# Reading the interface of a nanobody against an SCP-2 family protein

The target is an SCP-2 sterol transfer family protein from Brevibacillus, or possibly one domain of it.

Target sequence: MVVTIADSVRAFQQRLAAKTFLRTLTKGWERRIGLYIEDRDTGLMLSFSSDGCTLGEWPQEVQSDLLLSGRERDLVRLFSGDELSYLHARQSIRQTGALRDQLKLDALLRLTSLAGGGEAERPSPAVRDIS

The binder is a 124-residue nanobody, numbered sequentially along its chain rather than by an antibody scheme.

Starting sequence: QVQLQESGGGLVQAGESLRLSCAASGGNVRLKSLGWFRQAPGKEREFVASIIVFGNSKYAMDFVKGRFTISRDNSKNTLYLQMNSLKPEDTAVYYCAAQPYVSQPLAASEVDYWGQGTQVTVSS

Backbone model:
Amino acid sequence: MVVTIADSVRAFQQRLAAKTFLRTLTKGWERRIGLYIEDRDTGLMLSFSSDGCTLGEWPQEVQSDLLLSGRERDLVRLFSGDELSYLHARQSIRQTGALRDQLKLDALLRLTSLAGGGEAERPSPAVRDIS
Amino acid sequence: QVQLQESGGGLVQAGESLRLSCAASGGNVRLKSLGWFRQAPGKEREFVASIIVFGNSKYAMDFVKGRFTISRDNSKNTLYLQMNSLKPEDTAVYYCAAQPYVSQPLAASEVDYWGQGTQVTVSS
């Protein structure tokens, strides 16, 4: 089954909700993130509010605060929670908007990443290191 | 090759209005972001406003917000800039800009196609 942008964003939403310490980053941060899918010539709107984030259709004539434009596969990877996929996708995604907002979105995507879970939080030091 | 031709410039008095037009023709590339830049003598080319073809999302810089409105007529393949309450500091050559990918705002270094420019002169 092909993972859609909606599937990837839903997984991101769940990871964000599970990490309650990130409420400091999202508190009072109301932003509309335009996701333009270049290979399908269509767009979606990811909206952050005090209640988390939601994904929907991009309304006519509505300006986004940040714009992410790229191929569908790269947008899926951006929200995947995999650090290597995120880094690869970032090289292929055009991002425009205020730098402060770009940095906050980057922090939210990276701090909800599943990558690096191989650090020695486990009881045994024999756990394979993902370096 | 895509060609952009501006028109509608001229000499007006402060407080008056102008509407600039930019007709797009030729080429086999779909243009996805359109906009206006301006350049006063001795200054760098400055972004003014843009529109994304998908959904007609509009953006304008604060120095023209409320005075200038970008729009387009898809049936005529034409981009417009309605310029109201003109001030002498709006005097510049205005350039139509276009690119085959979505970006907003536009950066001059990344624009693919430029028009030749139309002069707007606002006298006191």
């Amino acid at each position: 089954m092909v993972v859609t942008i909606a599937d990837s964003v839903r997984a991101f939403q769940q990871r964000l909700a599970a990490k309650t310490f990130l409420r400091t980053l999202t508190k009072g941060w109301e932003r509309r993130i335009g996701l333009y899918i270049e290979d399908r010539d269509t767009g979606l709107m990811l909206s952050f509010s005090s209640d988390g984030c939601t994904l929907g259709e991009w309304p006519q004539e509505v300006q986004s605060d940040l714009l992410l434009s790229g191929r569908e596969r790269d947008l899926v990877r951006l929200f995947s929670g995999d650090e290597l996929s995120y880094l690869h996708a970032r090289q292929s995604i055009r991002q425009t908007g205020a730098l402060r907002d770009q940095l906050k979105l980057d922090a939210l995507l990276r701090l909800t990443s599943l990558a690096g879970g191989g650090e020695a939080e486990r009881p045994s030091p024999a756990v394979r290191d993902i370096s | 090759q895509v060609q952009l031709q501006e028109s509608g410039g001229g000499l007006v008095q402060a407080g008056e209005s102008l509407r600039l037009s930019c007709a797009a023709s030729g080429g086999n590339v779909r243009l996805k972001s359109l906009g206006w830049f301006r350049q006063a003598p001795g200054k760098e080319r400055e972004f003014v406003a843009s529109i994304i073809v998908f959904g007609n999302s509009k953006y304008a810089m604060d120095f023209v917000k409320g005075r200038f409105t970008i729009s387009r007529d898809n049936s005529k393949n034409t981009l417009y800039l309605q310029m109201n309450s003109l001030k002498p500091e709006d005097t510049a050559v205005y350039y139509c800009a276009a690119q085959p990918y979505v970006s907003q705002p536009l950066a001059a270094s990344e624009v693919d196609y430029w028009g030749q420019g139309t002069q707007v002169t606002v006298s006191s």

The site on the target combines strand residues, including Y36, D41, T42, G43, L67, R94 and T96, with a loop running from W58 to S64. All structures and outcomes here come from evaluating computer models, and none is measured. Each mutant is built from and compared with the reference, the best design so far, which is initially the starting sequence.

## 1. K58T+Y101F

K58T+Y101F is about as good a predicted binder as the reference, which stays. In CDR3, F101 rests against the target's R94 as tyrosine does, suggesting that the hydroxyl adds little. In CDR2, both lysine and threonine at 58 only graze the target. The binder's Y59 loses its packing on the target's Q63 at no evident net cost.

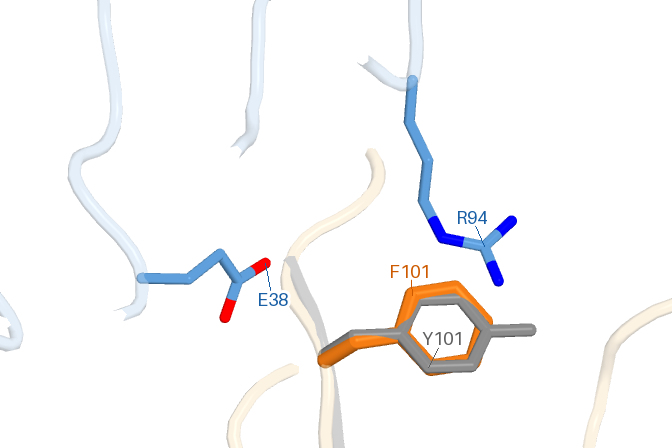
Y101F beside the target's E38 and R94, with the old side chain gray, the new one orange and target residues blue. Only one of the repeated predictions is pictured each time, with dashes for its possible hydrogen bonds; the text counts only contacts that most of the models share.

## 2. F54L+N56D

With F54L+N56D, the nanobody is a much poorer predicted binder and has no reliable pose. In the reference, F54 of CDR2 lies against the target's Y36, T42, G43 and W58, a surface that smaller leucine may cover less well. Aspartate at 56 also puts negative charge near the target's E61. Either could contribute.

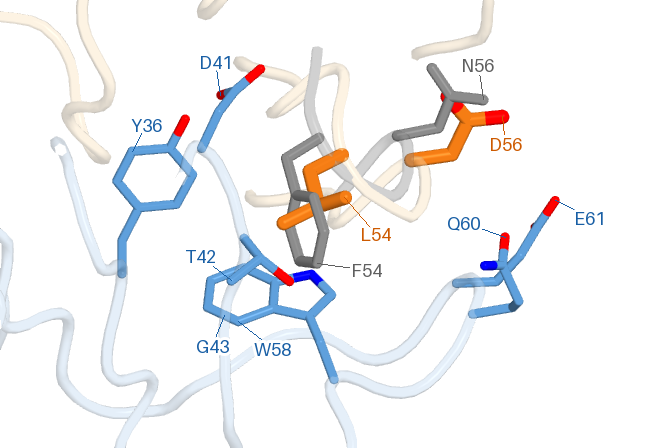
F54L+N56D with the target's Y36, T42, G43, W58, Q60 and E61.

## 3. K32R+I52F+Q104Y

K32R+I52F+Q104Y is a poorer predicted binder, and its placement is uncertain. The original K32 in CDR1 and I52 in CDR2 hardly reach the target, while Q104 in CDR3 hydrogen-bonds through its backbone to the target's T96. The new rings might crowd the interface, but there are no dependable contacts to confirm this.

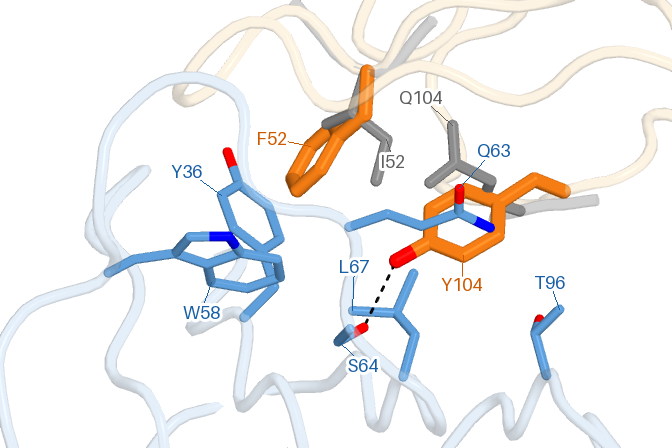
Q104Y and I52F near the target's Y36, W58, Q63, S64, L67 and T96.

## 4. L31P+I52F+Q104Y

The mutant L31P+I52F+Q104Y is a much poorer predicted binder, again without a trustworthy pose. L31 has no lasting target contact, but proline restricts the backbone and could reshape CDR1. The aromatic pair shared with the previous mutant is also suspect.

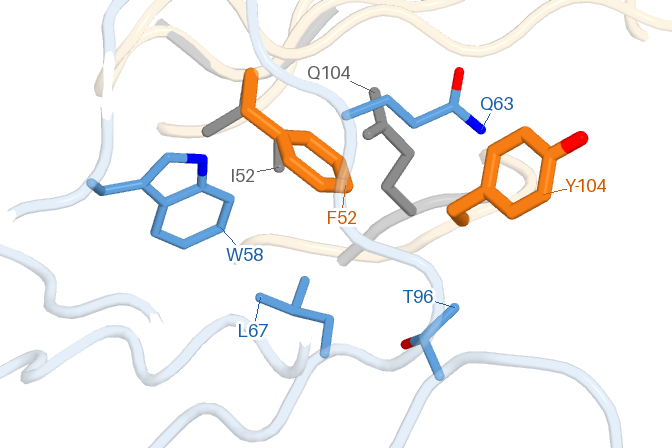
Q104Y and I52F near the target's W58, Q63, L67 and T96.

## 5. R30G+F54H+S103I

R30G+F54H+S103I also makes a much poorer predicted binder, with no dependable position on the target. Glycine cannot form R30's salt bridge to the target's D41, histidine is smaller and more polar than F54, and isoleucine adds bulk where S103 only brushes the target. Their effects cannot be separated.

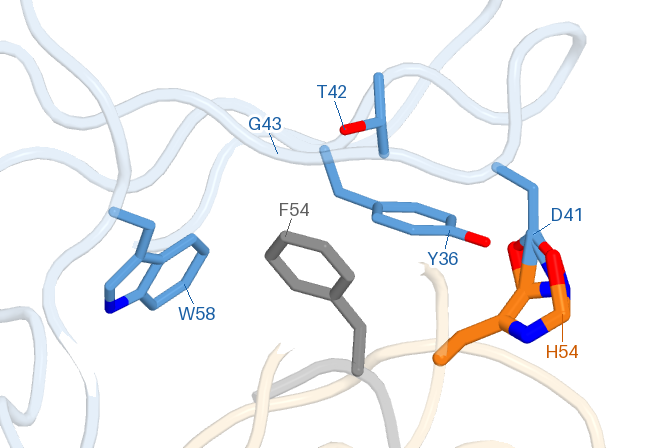
F54H among the target's Y36, D41, T42, G43 and W58.

## 6. R30H+Q104H

R30H+Q104H is a poorer predicted binder. H30 loses the salt bridge to the target's D41 and finds no steady replacement. H104 keeps the hydrogen bond to the target's T96, which needs only the binder's backbone. The lost bridge is the visible difference, but that does not establish it as the cause.

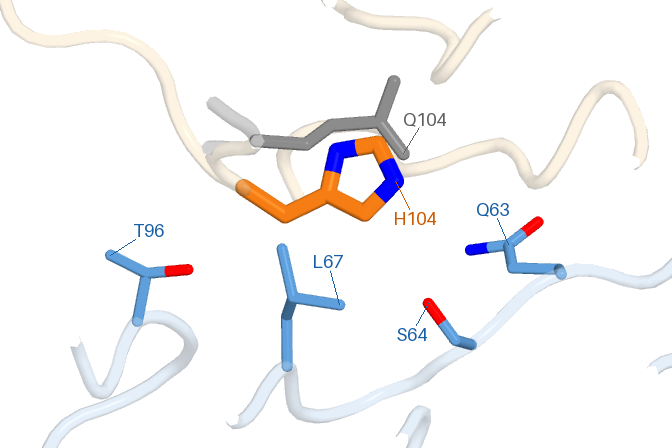
Q104H beside the target's Q63, S64, L67 and T96.

## 7. R30K+G55N

R30K+G55N is a much better predicted binder and becomes the reference. N55 retains glycine's backbone-to-backbone hydrogen bond with the target's E61, and adds a hydrogen bond to the backbone of P59 and packing against Q60. The binder's I52 now also meets the target's W58.

Asparagine offers a short polar side chain and tolerates backbone shapes often taken by glycine. It is the likelier source of the gain, though it is not tested alone. K30 has no steady contact here, so the arginine's bridge to the target's D41 appears dispensable.

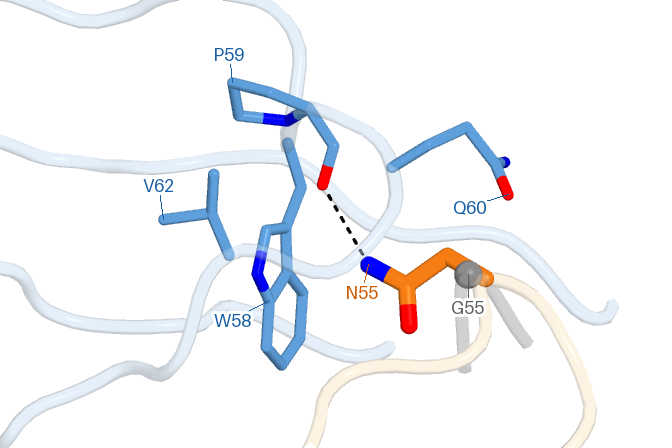
G55N beside the target's W58, P59, Q60 and V62.

## 8. F54L+Y101W

Against the new reference, F54L+Y101W is a poorer predicted binder. L54 still touches the target's Y36 and T42 but no longer reaches G43 or W58. W101 lies on the target's R94 just as tyrosine does. Reduced coverage at 54 is the more apparent explanation, although tryptophan may have its own cost.

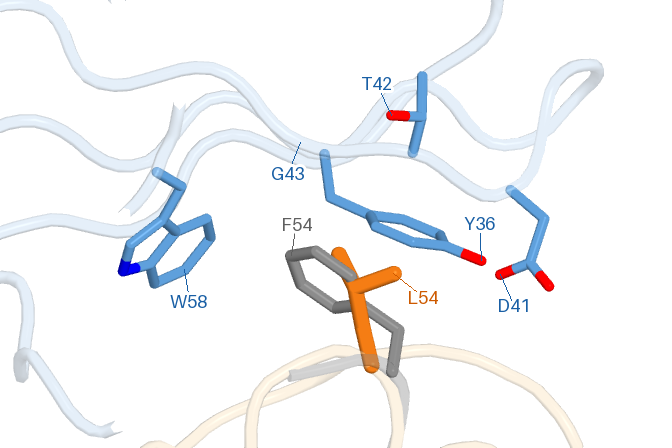
F54L among the target's Y36, D41, T42, G43 and W58.

## 9. F54G+S57K

F54G+S57K yields a much poorer predicted binder that cannot be placed with confidence. Glycine removes the ring at 54 entirely. Lysine puts a long, charged chain where the compact S57 fits against the target's W58 and hydrogen-bonds to the backbone of V62. Both plausibly unsettle CDR2.

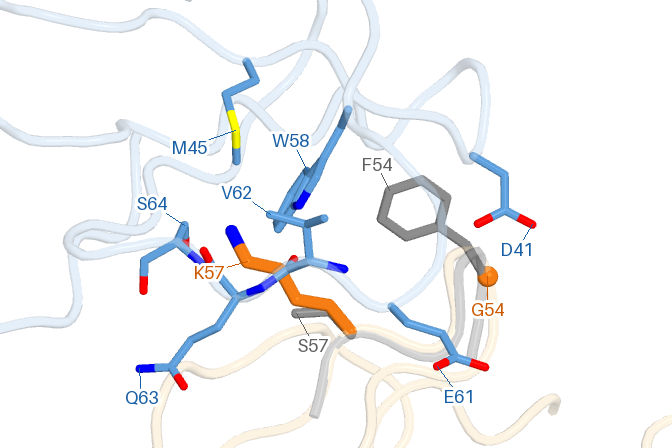
F54G+S57K laid onto the earlier design's pose, near the target's D41, M45, W58 and E61 to S64.

## 10. N56D+V102I+S103N

N56D+V102I+S103N is a poorer predicted binder. I102 covers the target's Y36 and L67 as valine does, and N103 remains as peripheral as serine. D56, however, sits close to the target's E61, also negatively charged. Repulsion may outweigh the new packing of the binder's K58 on that glutamate.

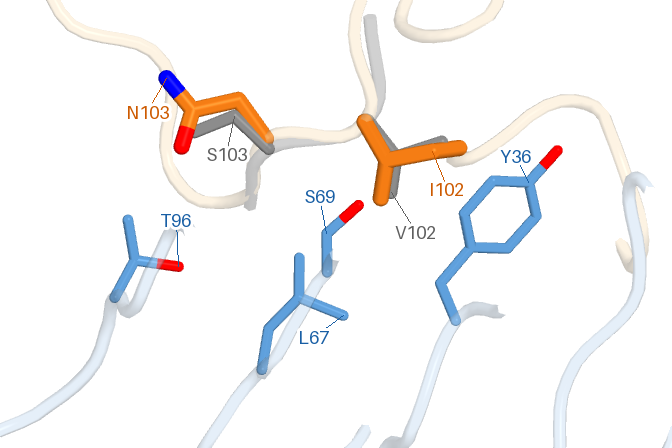
V102I and S103N near the target's Y36, L67, S69 and T96.

## 11. K32R+Y101H+S103G

The combination K32R+Y101H+S103G is a better predicted binder and takes over as the reference. Where K32 only skims the surface, R32 packs on the target's Y36 and forms a salt bridge with D41. Arginine's flat, charged tip suits an aromatic residue beside an acid. H101 keeps the packing on the target's R94 and adds a hydrogen bond to it.

G103 makes little contact, but may let CDR3 settle, since Q104 now hydrogen-bonds to both the side chain and backbone of the target's S64. No single substitution can claim the gain. K32R also occurs in mutant 3, which suggests that its companions matter.

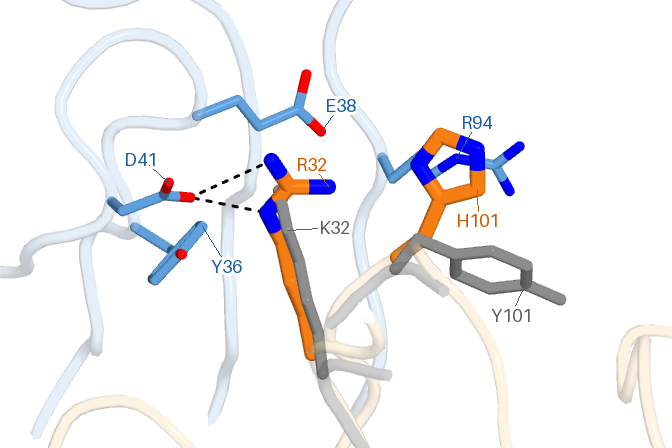
K32R and Y101H with the target's Y36, E38, D41 and R94.

## 12. N56Y+K58R+H101E

N56Y+K58R+H101E is a much poorer predicted binder. In the current reference, K58 engages the target's E61 through packing, a backbone hydrogen bond and a salt bridge; R58 keeps only the bridge. E101 loses the hydrogen bond to the target's R94 and forms no salt bridge, despite their opposite charges. Y56 stays marginal, while Q104's bonds to the target's S64 and S57's packing on W58 disappear. These scattered losses probably add up.

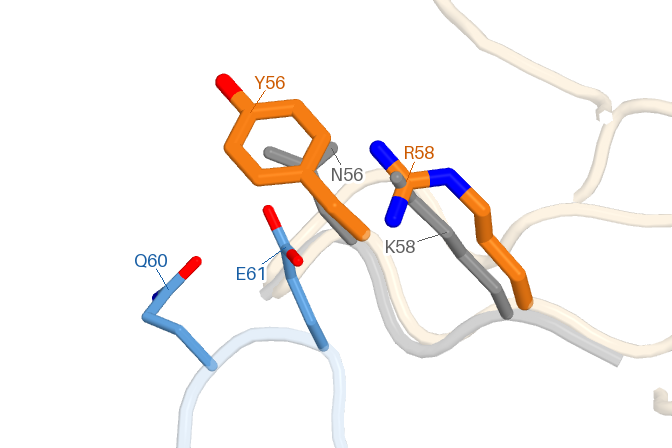
K58R and N56Y beside the target's Q60 and E61.

## 13. N56F+G103P

N56F+G103P produces a much poorer predicted binder. Several contacts are nonetheless new: F56 packs on the target's Q60, P103 packs on Y36 and L67, and R32 hydrogen-bonds to Y36. Meanwhile, the binder's I52 and S57 leave the target's W58, and N55 loses its bond to P59. Rigid proline or bulky phenylalanine may shift the pose at the expense of CDR2's fit.

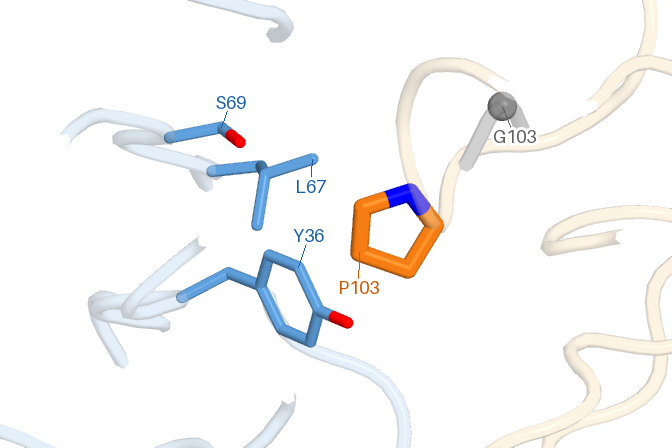
G103P near the target's Y36, L67 and S69, with the old binder laid onto the new pose.

## 14. K30Y+I52F+K58T

K30Y+I52F+K58T is a much poorer predicted binder. In the current reference, K30 does form a salt bridge with the target's D41, which Y30 merely lies against. F52 reaches the target's Y36 as well as W58, but T58 gives up E61, and the bonds from S57 and Q104 to the target's backbone are lost. K58T may cost more here than in mutant 1, where the lysine is scarcely engaged.

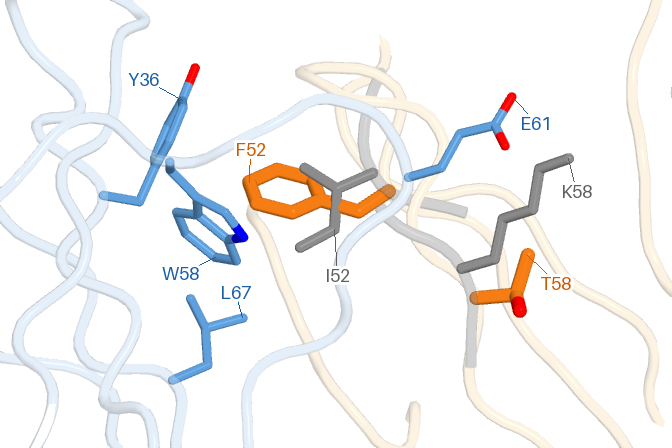
I52F and K58T with the target's Y36, W58, E61 and L67.

## 15. S57W+K58Y+Q104N

With S57W+K58Y+Q104N, the design is a poorer predicted binder. W57 spreads across the target's W58, Q63, S64, L67 and T96 and hydrogen-bonds to S64, but loses serine's bond to V62. Y58 exchanges the target's E61 for Q63. The shorter N104 only packs on T96, without glutamine's hydrogen bonds, and N55 lets go of the target's P59. The broader coverage apparently does not repay these polar losses.

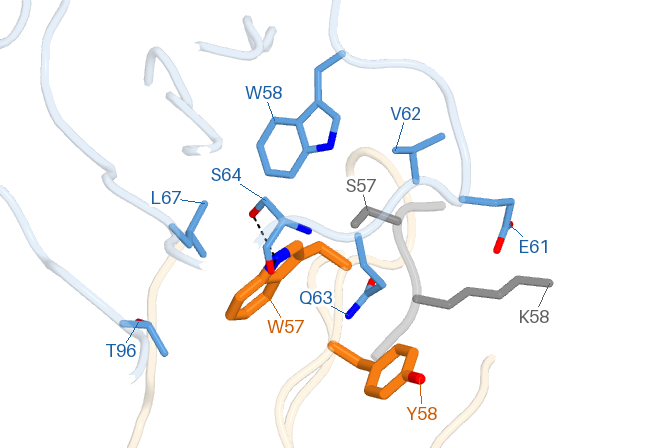
S57W and K58Y with the target's W58, E61 to S64, L67 and T96.

## 16. N55E+N56H+S57I

N55E+N56H+S57I is a poorer predicted binder. E55 preserves the contacts with the target's Q60 and E61, but its carboxylate cannot donate a hydrogen bond to the backbone of P59. I57 likewise lacks the hydroxyl to bond with the target's V62. H56 gains a bond to Q60, yet K58's salt bridge to E61 is lost. This loop seems to favor small hydrogen-bond donors at 55 and 57.

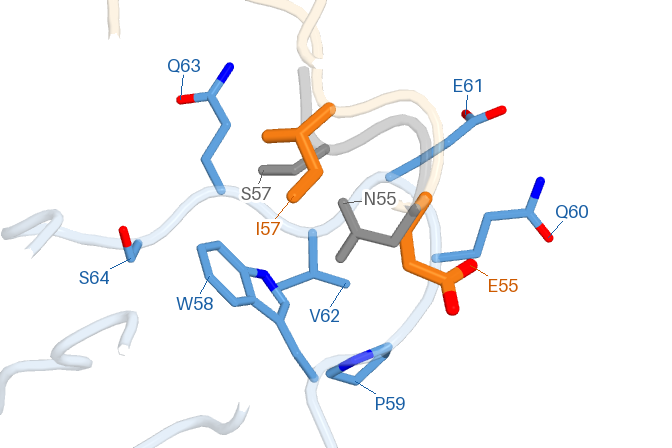
N55E and S57I along the target's loop from W58 to S64.

## 17. F54D+N56K+G103D

The mutant F54D+N56K+G103D is a much poorer predicted binder, with no credible pose. Aspartate at 54 replaces a well-packed ring with a negative charge near the target's D41. K56 and D103 add charges at positions that previously make little contact. Position 54 is the natural suspect, though it is not isolated.

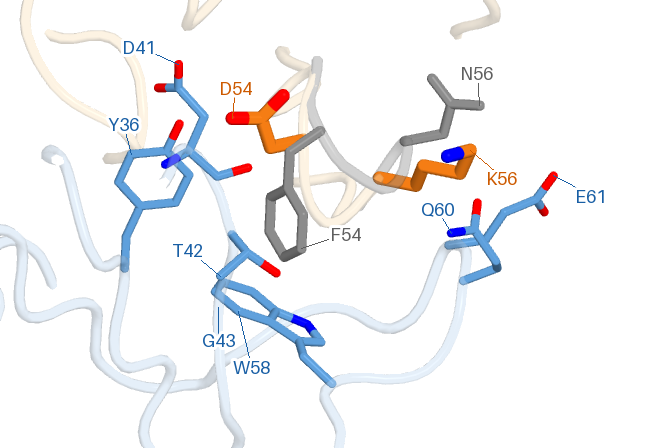
F54D and N56K laid onto the earlier design's pose, near the target's Y36, D41 to G43, W58, Q60 and E61.

## 18. F54L+N55S

F54L+N55S is a much poorer predicted binder. Leucine again misses the target's G43 and W58, although its backbone gains a bond to Q60. S55 touches the target's W58 and keeps the backbone bond to E61, but loses asparagine's contacts with P59 and Q60. In CDR3, H101 loses its hydrogen bond to the target's R94, and Q104 its bond to the backbone of S64, suggesting that shrinking these CDR2 residues disturbs the wider interface.

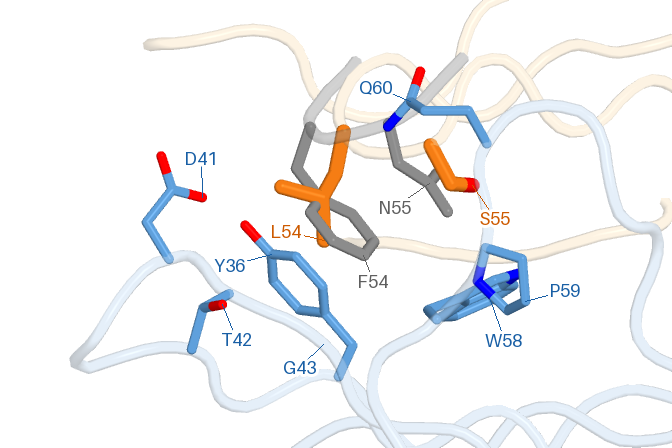
F54L+N55S with the target's Y36, D41 to G43 and W58 to Q60.

## What the predictions favor

The best design overall is mutant 11, a much better predicted binder than the start. It carries R30K+G55N from mutant 7, together with K32R+Y101H+S103G.

Final sequence: QVQLQESGGGLVQAGESLRLSCAASGGNVKLRSLGWFRQAPGKEREFVASIIVFNNSKYAMDFVKGRFTISRDNSKNTLYLQMNSLKPEDTAVYYCAAQPHVGQPLAASEVDYWGQGTQVTVSS

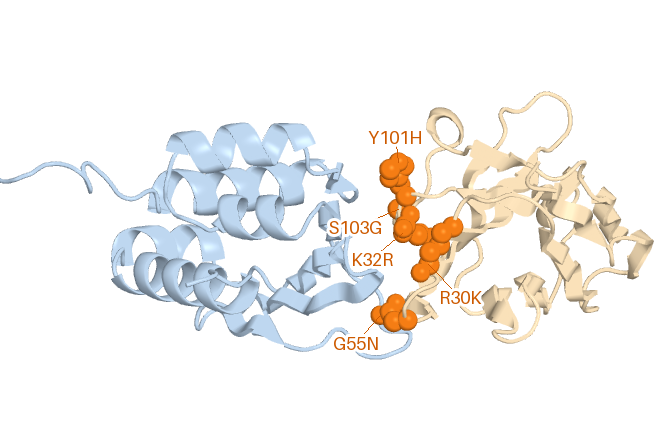
The final complex, with the target pale blue, the binder pale orange and side chains that differ from the start as orange spheres.

The predictions favor a CDR2 built around phenylalanine at 54, covering the target's Y36, T42, G43 and W58. Every mutant replacing it is a poorer predicted binder, though each carries other substitutions. Along the target's loop, they favor compact hydrogen-bond donors, N55 and S57, facing the backbone of P59 and V62, and lysine at 58 to pair with E61. The binder's I52 and Y59 add packing on the target's W58 and Q63.

In CDR1, the favored residues are positive, with K30 and R32 meeting the target's D41. In CDR3, H101 and E110 engage the target's R94, nonpolar V102 rests on Y36 and L67, G103 keeps the loop free of bulk, and Q104 bonds to S64 and T96.

The models argue against acids at 54 to 56, extra bulk at 52, 56, 57 or 103, and proline at 31 or 103, with the caution that these are all tested in combinations. They give little reward for added packing when it displaces the hydrogen bonds and salt bridges along the target's loop.